Antibody Fv variants against a plasmid stabilization system protein

The target is a plasmid stabilization system protein from Verrucomicrobiota.

Target sequence: MIRELLRSDYFAADFEIAYAWYWRTAGESIARRYLEAVIRSVESLQRIPGQGRPRYFSHPELADIRSWRVAPPFDAHLVFYRCSENAVLLFRLLHGRRNLPSRLLEPPSAD

Starting Fv, numbered sequentially along each chain: VH: QVQLVQSGAEVKKPGASVKVSCKAFGYTFTDPYIHWVRQAPGQGLEWVGWIDIDSGETNYAQKFQGRVTMTRDTSISTAYMELSRLRSDDTAVYYCARRRYYSPRLPIWGQGTMVTVSS VL: DIQMTQSPSSVSASVGDRVTIACRASESVGYFLNWYQQRPGKAPQLLIYATLVQGSGVPSRFSGSGSGTDFTLTINSLQPEDFATYYCQQILTDSLTFGGGTKLEIK

Modelled complex:
Amino acid sequence: MIRELLRSDYFAADFEIAYAWYWRTAGESIARRYLEAVIRSVESLQRIPGQGRPRYFSHPELADIRSWRVAPPFDAHLVFYRCSENAVLLFRLLHGRRNLPSRLLEPPSAD
Amino acid sequence: QVQLVQSGAEVKKPGASVKVSCKAFGYTFTDPYIHWVRQAPGQGLEWVGWIDIDSGETNYAQKFQGRVTMTRDTSISTAYMELSRLRSDDTAVYYCARRRYYSPRLPIWGQGTMVTVSS
Amino acid sequence: DIQMTQSPSSVSASVGDRVTIACRASESVGYFLNWYQQRPGKAPQLLIYATLVQGSGVPSRFSGSGSGTDFTLTINSLQPEDFATYYCQQILTDSLTFGGGTKLEIK
């Protein structure tokens, strides 16, 4: 059963910021491949939402969150999501670096 | 805020030409492409072509080759589409649309310009 | 030279219904497929980009799916404001190739 896919405004902003970064630094062709990798990764979560790694952050707003790596070669980026019986809810799309709990709570920034 | 504002409606006779303008507000006219799309009454959307604002390079749909010319004036942030040798079946709303720079998303659309070709 | 075919060309449905609109590309476009809503007298507005990502301000009842040549727009729990024509568009190539449109009438 393929679940309904929902996304937060923050996820959409994260995605567009990352896409723009790849375009500026590596060209439109690389940015398009990043888009394809993100979409493939998200479709995989629709089919198998439990495959993502459970994350155990202490902050209450980050309860029940899972992470899933974007398909190679973009696997330094993580999709953060929650799932239910009926839906996969995409929250954030971030480069996997230190200070994840604080970055998950920050608004998206192109700076 | 980005807006595309187009010139007003035109009524033309067969054989004439029309030049529609599309002015950008909100940031510089530096995004790579301005697209032109038309829609005849009761019909779907039909791509006319694009102009690369930075280079001036153009690409026209085969149907319009030889009749359409796209230009730009970066000093006033304006793109133009000129369609010559008008026929009655060129009657349509003409839209300009711009892809947001560095974005996977679709163009921001102008409000449309009705071009009516009648005798 | 990618051709986009939509079906059905029109559909009548009641408020609260689930509506499904199909789009087929003549050759694979991968995930480079967008959906638009066009209300009468207005320019088209983005609903879905990259096959499945809702545009800004788009209600969650709109969803997209598919890949390659076969794509679907689904409207769950149809609302009166959803009366419009819906277009698919491939974004793989530089041309803006659109489907023929699907007119949705609310009954």

All structures and binding effects described here are computed predictions, not laboratory measurements.

The first mutant pairs VL Leu52→Phe with VL Gln54→Glu in CDR-L2. Leu52 rests against target Leu5, Ile39 and Glu43, while Gln54 forms a backbone hydrogen bond with target Arg7. Predicted affinity sinks below that of the starting design, which remains the current lead. Phe52 shifts toward target Phe15 and Val38, and both VL Glu54 and VL Gly55 lack the backbone bonds to Arg7. The larger ring may displace the loop, though the new charge could also contribute.

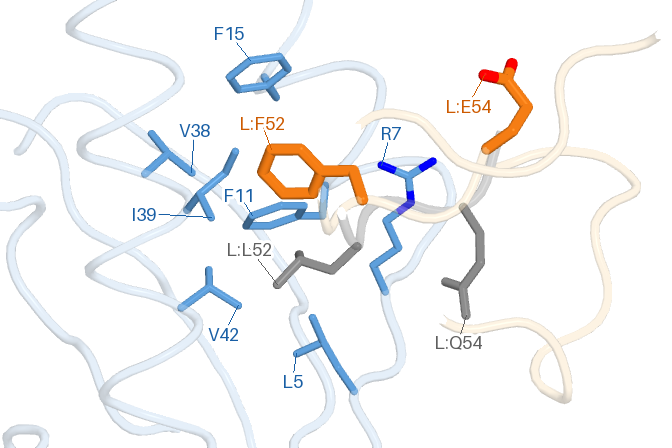
VL Leu52→Phe and Gln54→Glu near target Leu5, Arg7, Phe15 and Ile39, with old side chains gray, new ones orange and target residues blue. Dashes in these pictures mark polar contacts in a single prediction; the discussion ignores those that don't recur across predictions.

VL Val53→Ile enlarges a CDR-L2 residue that only grazes target Arg7, Phe15 and Ile39. The takeaway is that predicted binding improves, and this mutant becomes the current lead. Ile53 settles against target Ile39, so the extra carbon probably closes a small hydrophobic gap.

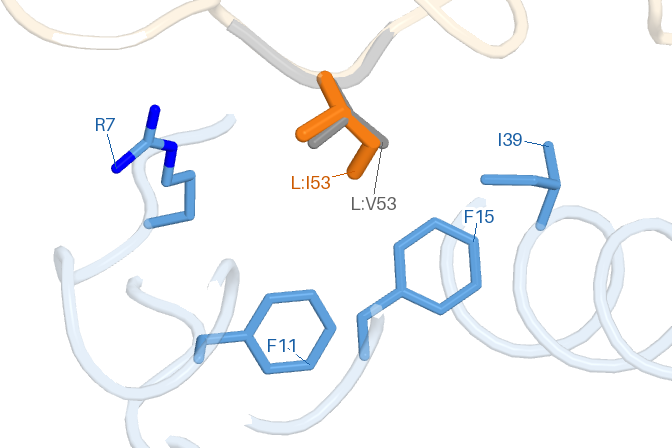
VL Val53→Ile beside target Arg7, Phe11, Phe15 and Ile39.

VH Ser103→Arg replaces a CDR-H3 residue in faint contact with target Tyr19 and Trp23. In summary, it is a large predicted setback and is dropped. Arg103 forms a salt bridge with target Glu16, but VH Arg99 loses its bridge to target Glu28 and VH Tyr101 leaves target Trp23. Accommodating the long side chain seems to disturb the rest of the loop.

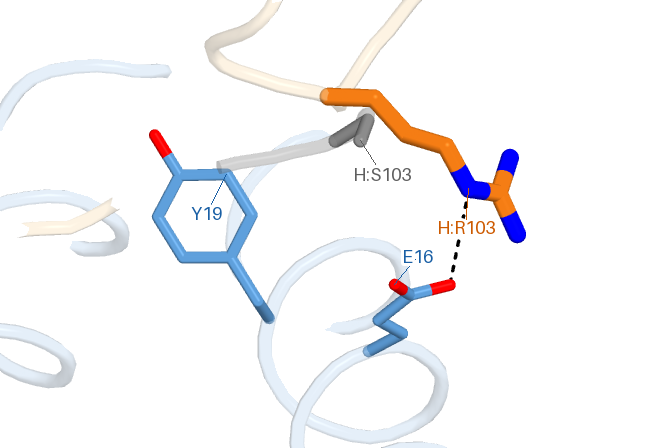
VH Ser103→Arg with target Glu16 and Tyr19.

VL Gly30→Leu and VL Tyr31→Gly change CDR-L1 together. Gly30 hardly reaches target Glu36, whereas Tyr31 lies across target Glu36, Ile39, Arg40 and Glu43, hydrogen bonding to the last. With both in place, the modelled binder falls far short of the current lead. Leu30 meets Glu36, but that apparently cannot replace an aromatic ring covering successive turns of a helix.

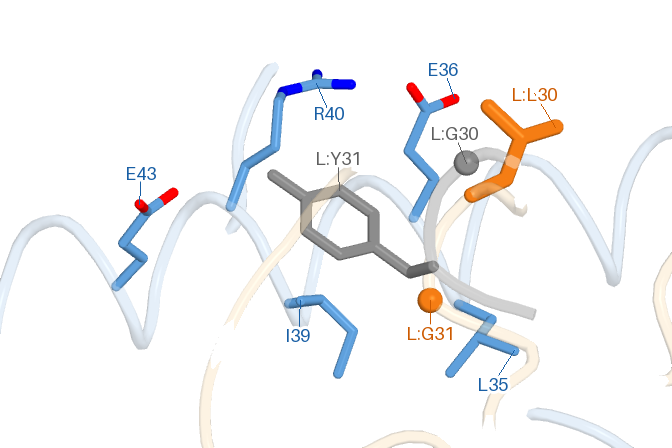
VL Gly30→Leu and Tyr31→Gly along target Glu36, Ile39, Arg40 and Glu43.

VH Pro104→Tyr comes with the framework substitution VL Tyr49→Val. Pro104 sits against target Phe15, Glu16 and Tyr19, and Tyr49 touches Phe15 and hydrogen bonds to Glu16. Built from the current lead, this mutant is predicted to be much the weaker binder. It has no reliable docked position, so its contacts offer no explanation. Crowding at one site and lost aromatic contact at the other are both plausible.

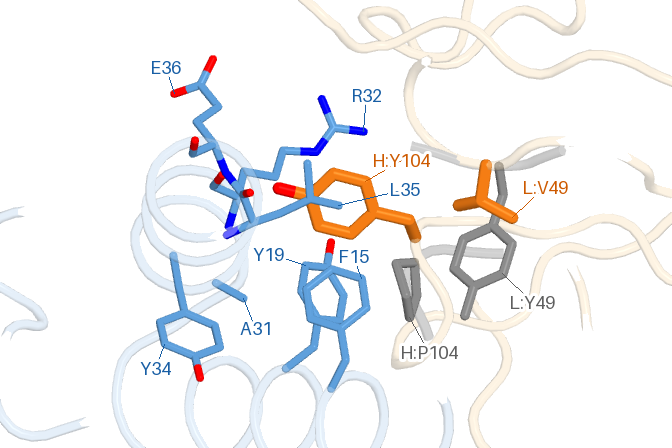
VH Pro104→Tyr and VL Tyr49→Val laid onto the current lead's pose, near target Phe15, Tyr19 and Leu35.

VH Tyr102→Val and VL Tyr31→Met replace two rings, the first lying on target Ala20, Trp23 and Arg24, the second on the target helix from Glu36 to Glu43. Computed affinity drops far below the current lead's. The binding geometry becomes uncertain, perhaps because neither replacement offers tyrosine's broad face or its hydroxyl.

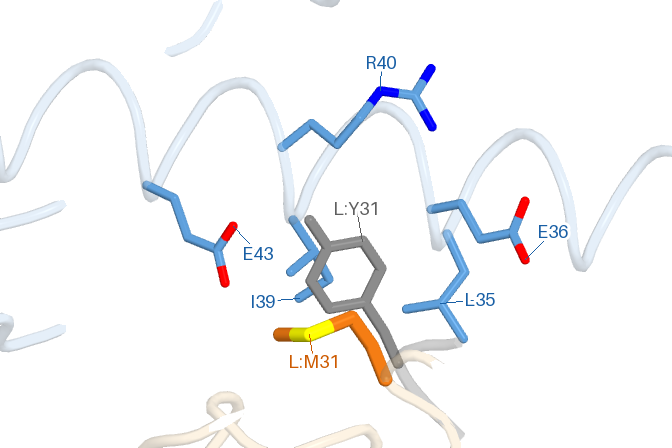
VL Tyr31→Met with target Glu36, Ile39, Arg40 and Glu43.

VL Tyr49→Arg and VL Gln54→Glu introduce two charges. Tyr49 contacts target Phe15 and Glu16, and Gln54 hydrogen bonds to the target strand at Leu5 and Arg7. The takeaway here is that predicted binding deteriorates sharply, so neither is kept. No dependable complex emerges. The cost of partly burying charged groups is one possible cause.

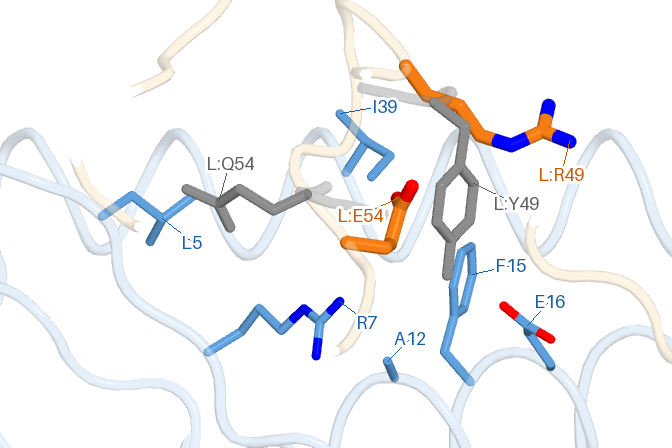
VL Tyr49→Arg and Gln54→Glu laid onto the current lead's pose, near target Leu5, Arg7, Phe15 and Glu16.

VL Ser56→Asp is combined with VL Leu92→Trp in CDR-L3. Ser56 only brushes target Arg7, and Leu92 makes a backbone hydrogen bond to target Arg32. Overall, this is a predicted improvement, and both substitutions join the current lead. Asp56 forms a salt bridge with Arg7, although it also nears the like charge of target Asp9. Trp92 keeps the backbone bond and lays its ring against Arg32. Either gain could offset the losses elsewhere, which include the hydrogen bond from VL Tyr49 to target Glu16.

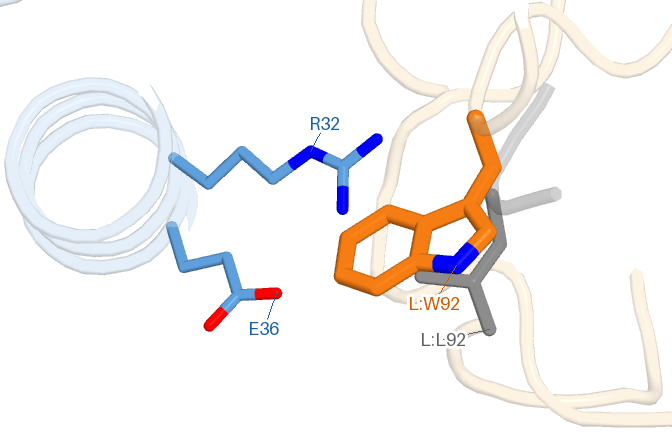
VL Leu92→Trp beside target Arg32 and Glu36.

VH Ile53→Asn alters a CDR-H2 residue with no consistent target contact. With it in place, the binder is expected to match the current lead, which stays unchanged. Asn53 also stays clear of the target, which probably explains why the added polarity matters so little.

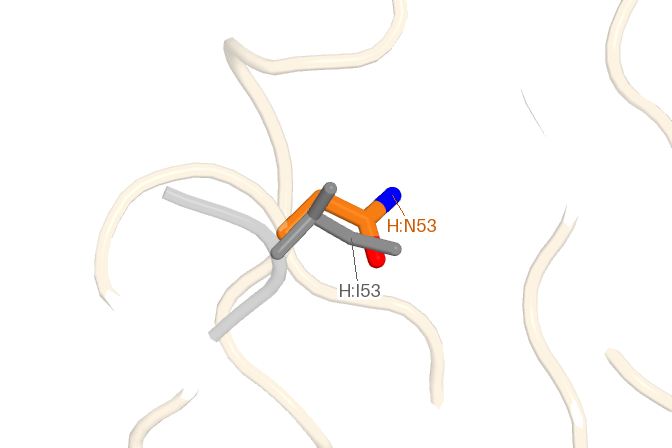
VH Ile53→Asn, with no target residue near enough to draw.

VL Tyr49→Met and VL Leu52→Val change residues that lean on target Phe15 and on target Ile39 and Glu43, respectively. Compared with the current lead, the mutant is computed to be a far weaker binder. Its placement on the target is unresolved, but the smaller side chains may leave this largely hydrophobic patch underfilled.

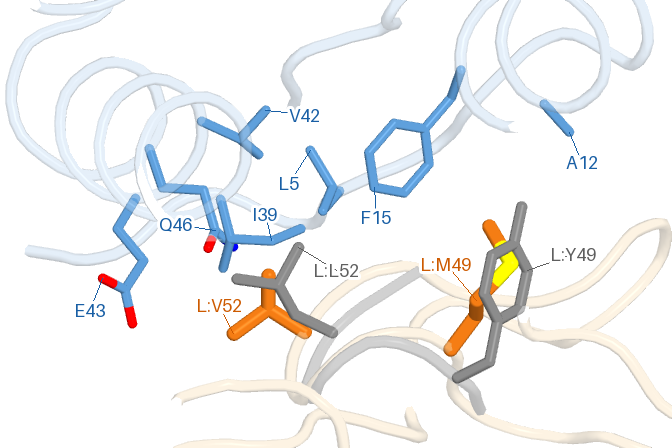
VL Tyr49→Met and Leu52→Val laid onto the current lead's pose, near target Leu5, Phe15, Ile39 and Glu43.

VH Tyr102→Trp accompanies VL Phe32→Ile. Tyr102 touches target Ala20 and Trp23, and Phe32 nestles among target Tyr19, Arg32 and Leu35. Predicted affinity sinks far below the current lead's. Without a trustworthy bound structure the cause stays open: tryptophan may be too bulky, or isoleucine a poor substitute for a flat ring.

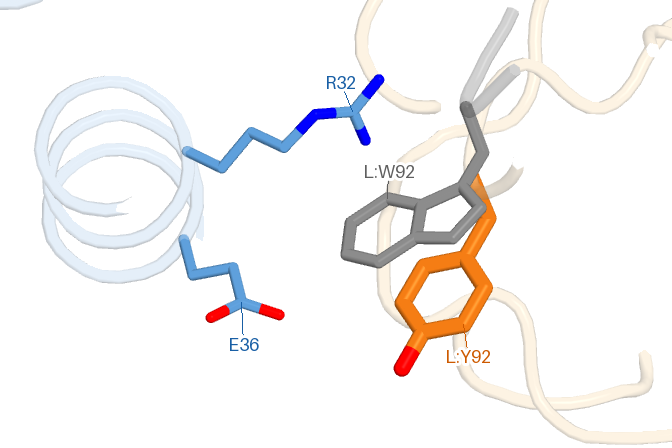
VL Trp92→Tyr beside target Arg32 and Glu36.

Correction of order: the Tyr102→Trp and Phe32→Ile mutant comes just after a mutant pairing VH Arg105→Tyr with VL Trp92→Tyr, and both are built from the same lead. Arg105 forms a salt bridge with target Glu16 but sits near the like charge of target Arg7, while Trp92 covers target Arg32. Predicted binding holds steady, and the pair is not adopted. Tyr105 touches and hydrogen bonds to Glu16, and Tyr92 retains the backbone bond to Arg32. VL Tyr49 regains its bond to Glu16 while VL Ser60 loses target Glu4 and Leu6, so gains and losses may cancel.

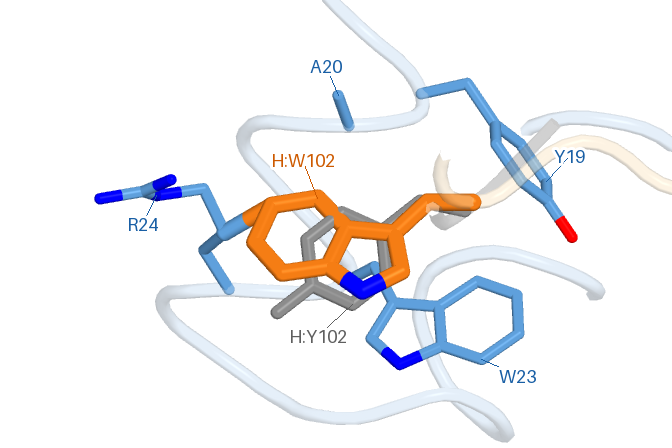
VH Tyr102→Trp with target Tyr19, Ala20, Trp23 and Arg24.

VH Pro32→Ser and VL Gly30→Ser place a serine in each chain's first CDR. Pro32 has no lasting target contact, and Gly30 only skims target Glu36. In sum, the pair is a predicted improvement and becomes the current lead. VL Ser30 touches Glu36 and hydrogen bonds to it, as suits a hydroxyl beside a carboxylate. VH Ser32 remains off the target, but an indirect contribution cannot be excluded.

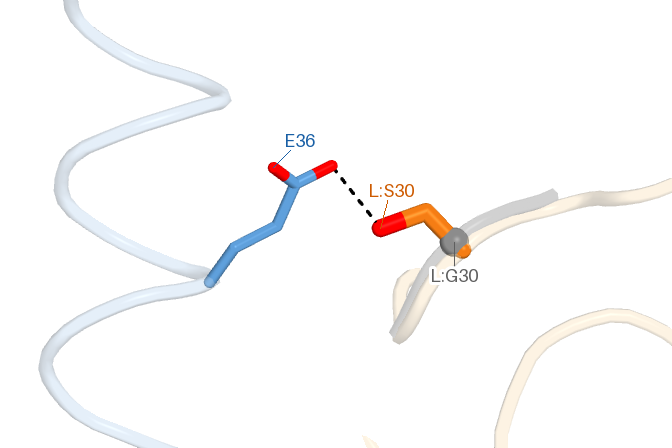
VL Gly30→Ser beside target Glu36.

VL Ala50→Glu and VL Gly55→Gln enlarge two CDR-L2 residues. Ala50 is tucked against target Phe15, Leu35 and Ile39, and Gly55 makes a backbone hydrogen bond to target Arg7. With these in place, the binder is predicted to underperform the current lead by a wide margin. It cannot be placed reliably. A carboxylate would probably fit badly in that hydrophobic space, and the loop may also need glycine's flexibility.

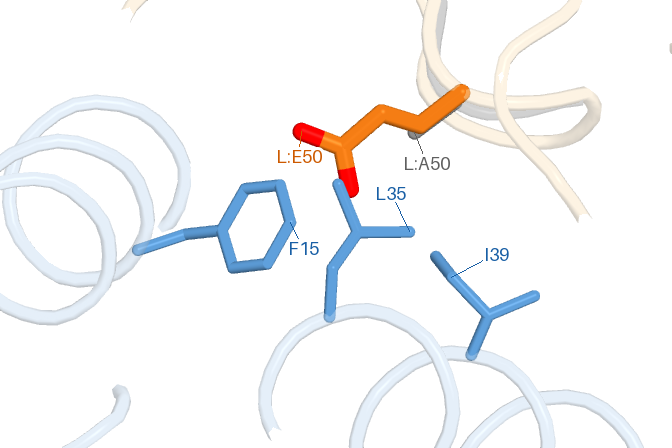
VL Ala50→Glu laid onto the current lead's pose, near target Phe15, Leu35 and Ile39.

VL Gln54→Leu changes the residue that hydrogen bonds to the backbone of target Leu5 and, through its own backbone, to target Arg7. The modelled mutant is neither stronger nor weaker than the current lead, so glutamine stays. Leu54 keeps only the Arg7 bond, suggesting that the backbone matters more here than the side-chain amide.

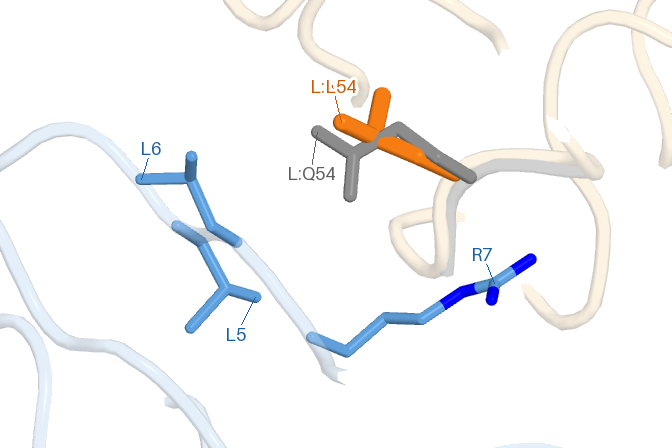
VL Gln54→Leu alongside target Leu5, Leu6 and Arg7.

VH Pro107→Val is paired with VL Asp56→Ser. Pro107 makes no regular target contact, and Asp56 bridges to target Arg7 near target Asp9. Predicted affinity stays level with the current lead, which is retained. Val107 stays off the target, Ser56 gives up the salt bridge, and VH Pro104 loses target Leu35. The bridge may be worth little because of repulsion from Asp9, though the paired substitution prevents a clean test.

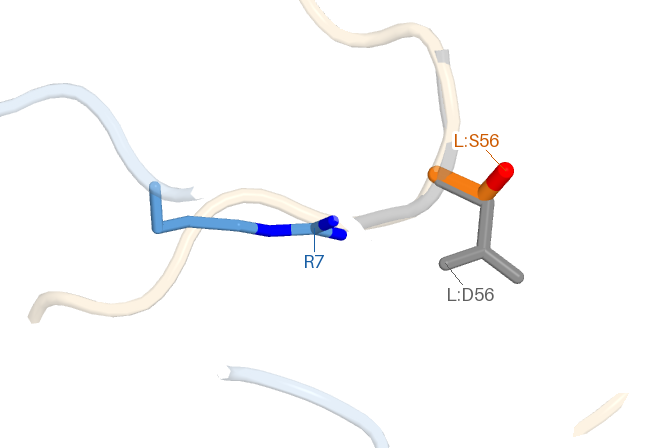
VL Asp56→Ser beside target Arg7.

The best design overall carries VH Pro32→Ser with VL Gly30→Ser, Val53→Ile, Ser56→Asp and Leu92→Trp. It is predicted to bind far better than the start, with a confidently modelled interface.

Final Fv: VH: QVQLVQSGAEVKKPGASVKVSCKAFGYTFTDSYIHWVRQAPGQGLEWVGWIDIDSGETNYAQKFQGRVTMTRDTSISTAYMELSRLRSDDTAVYYCARRRYYSPRLPIWGQGTMVTVSS VL: DIQMTQSPSSVSASVGDRVTIACRASESVSYFLNWYQQRPGKAPQLLIYATLIQGDGVPSRFSGSGSGTDFTLTINSLQPEDFATYYCQQIWTDSLTFGGGTKLEIK

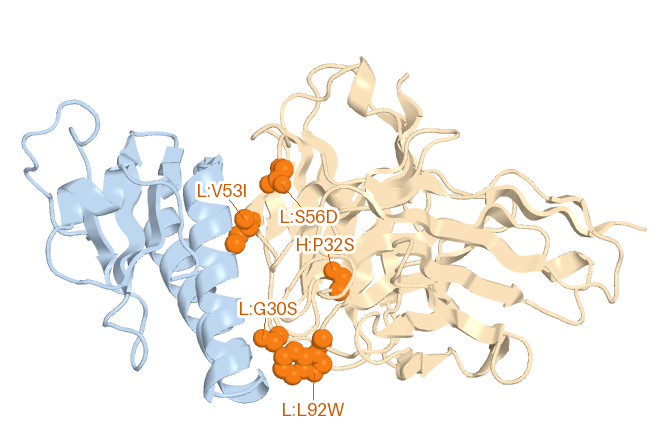
The final complex, with the target pale blue, the binder pale orange and side chains that differ from the start as orange spheres.

The predictions favor uncharged, closely fitting side chains over target Phe15, Leu35 and Ile39: tyrosine at VL 49, a small alanine at VL 50, leucine at VL 52 and isoleucine at VL 53, with VH Pro104 alongside. Around them, they favor aromatic rings against the target helices at VL Tyr31, VL Phe32 and VH Tyr102. Most of these preferences rest on paired substitutions, and only the gain from VL Ile53 is isolated.

At the polar rim, the favored design offers a hydroxyl from VL Ser30 to target Glu36, arginine or possibly tyrosine at VH 105 for target Glu16, and an aromatic residue at VL 92 beside target Arg32. It preserves the backbone bonds from VL 54 and 55 to target Arg7, while the VL Asp56 salt bridge looks optional. The predictions argue against stripping the contact rings, putting charge at VL 49 or 50, and adding a long charged side chain at VH 103, even when it makes a new salt bridge.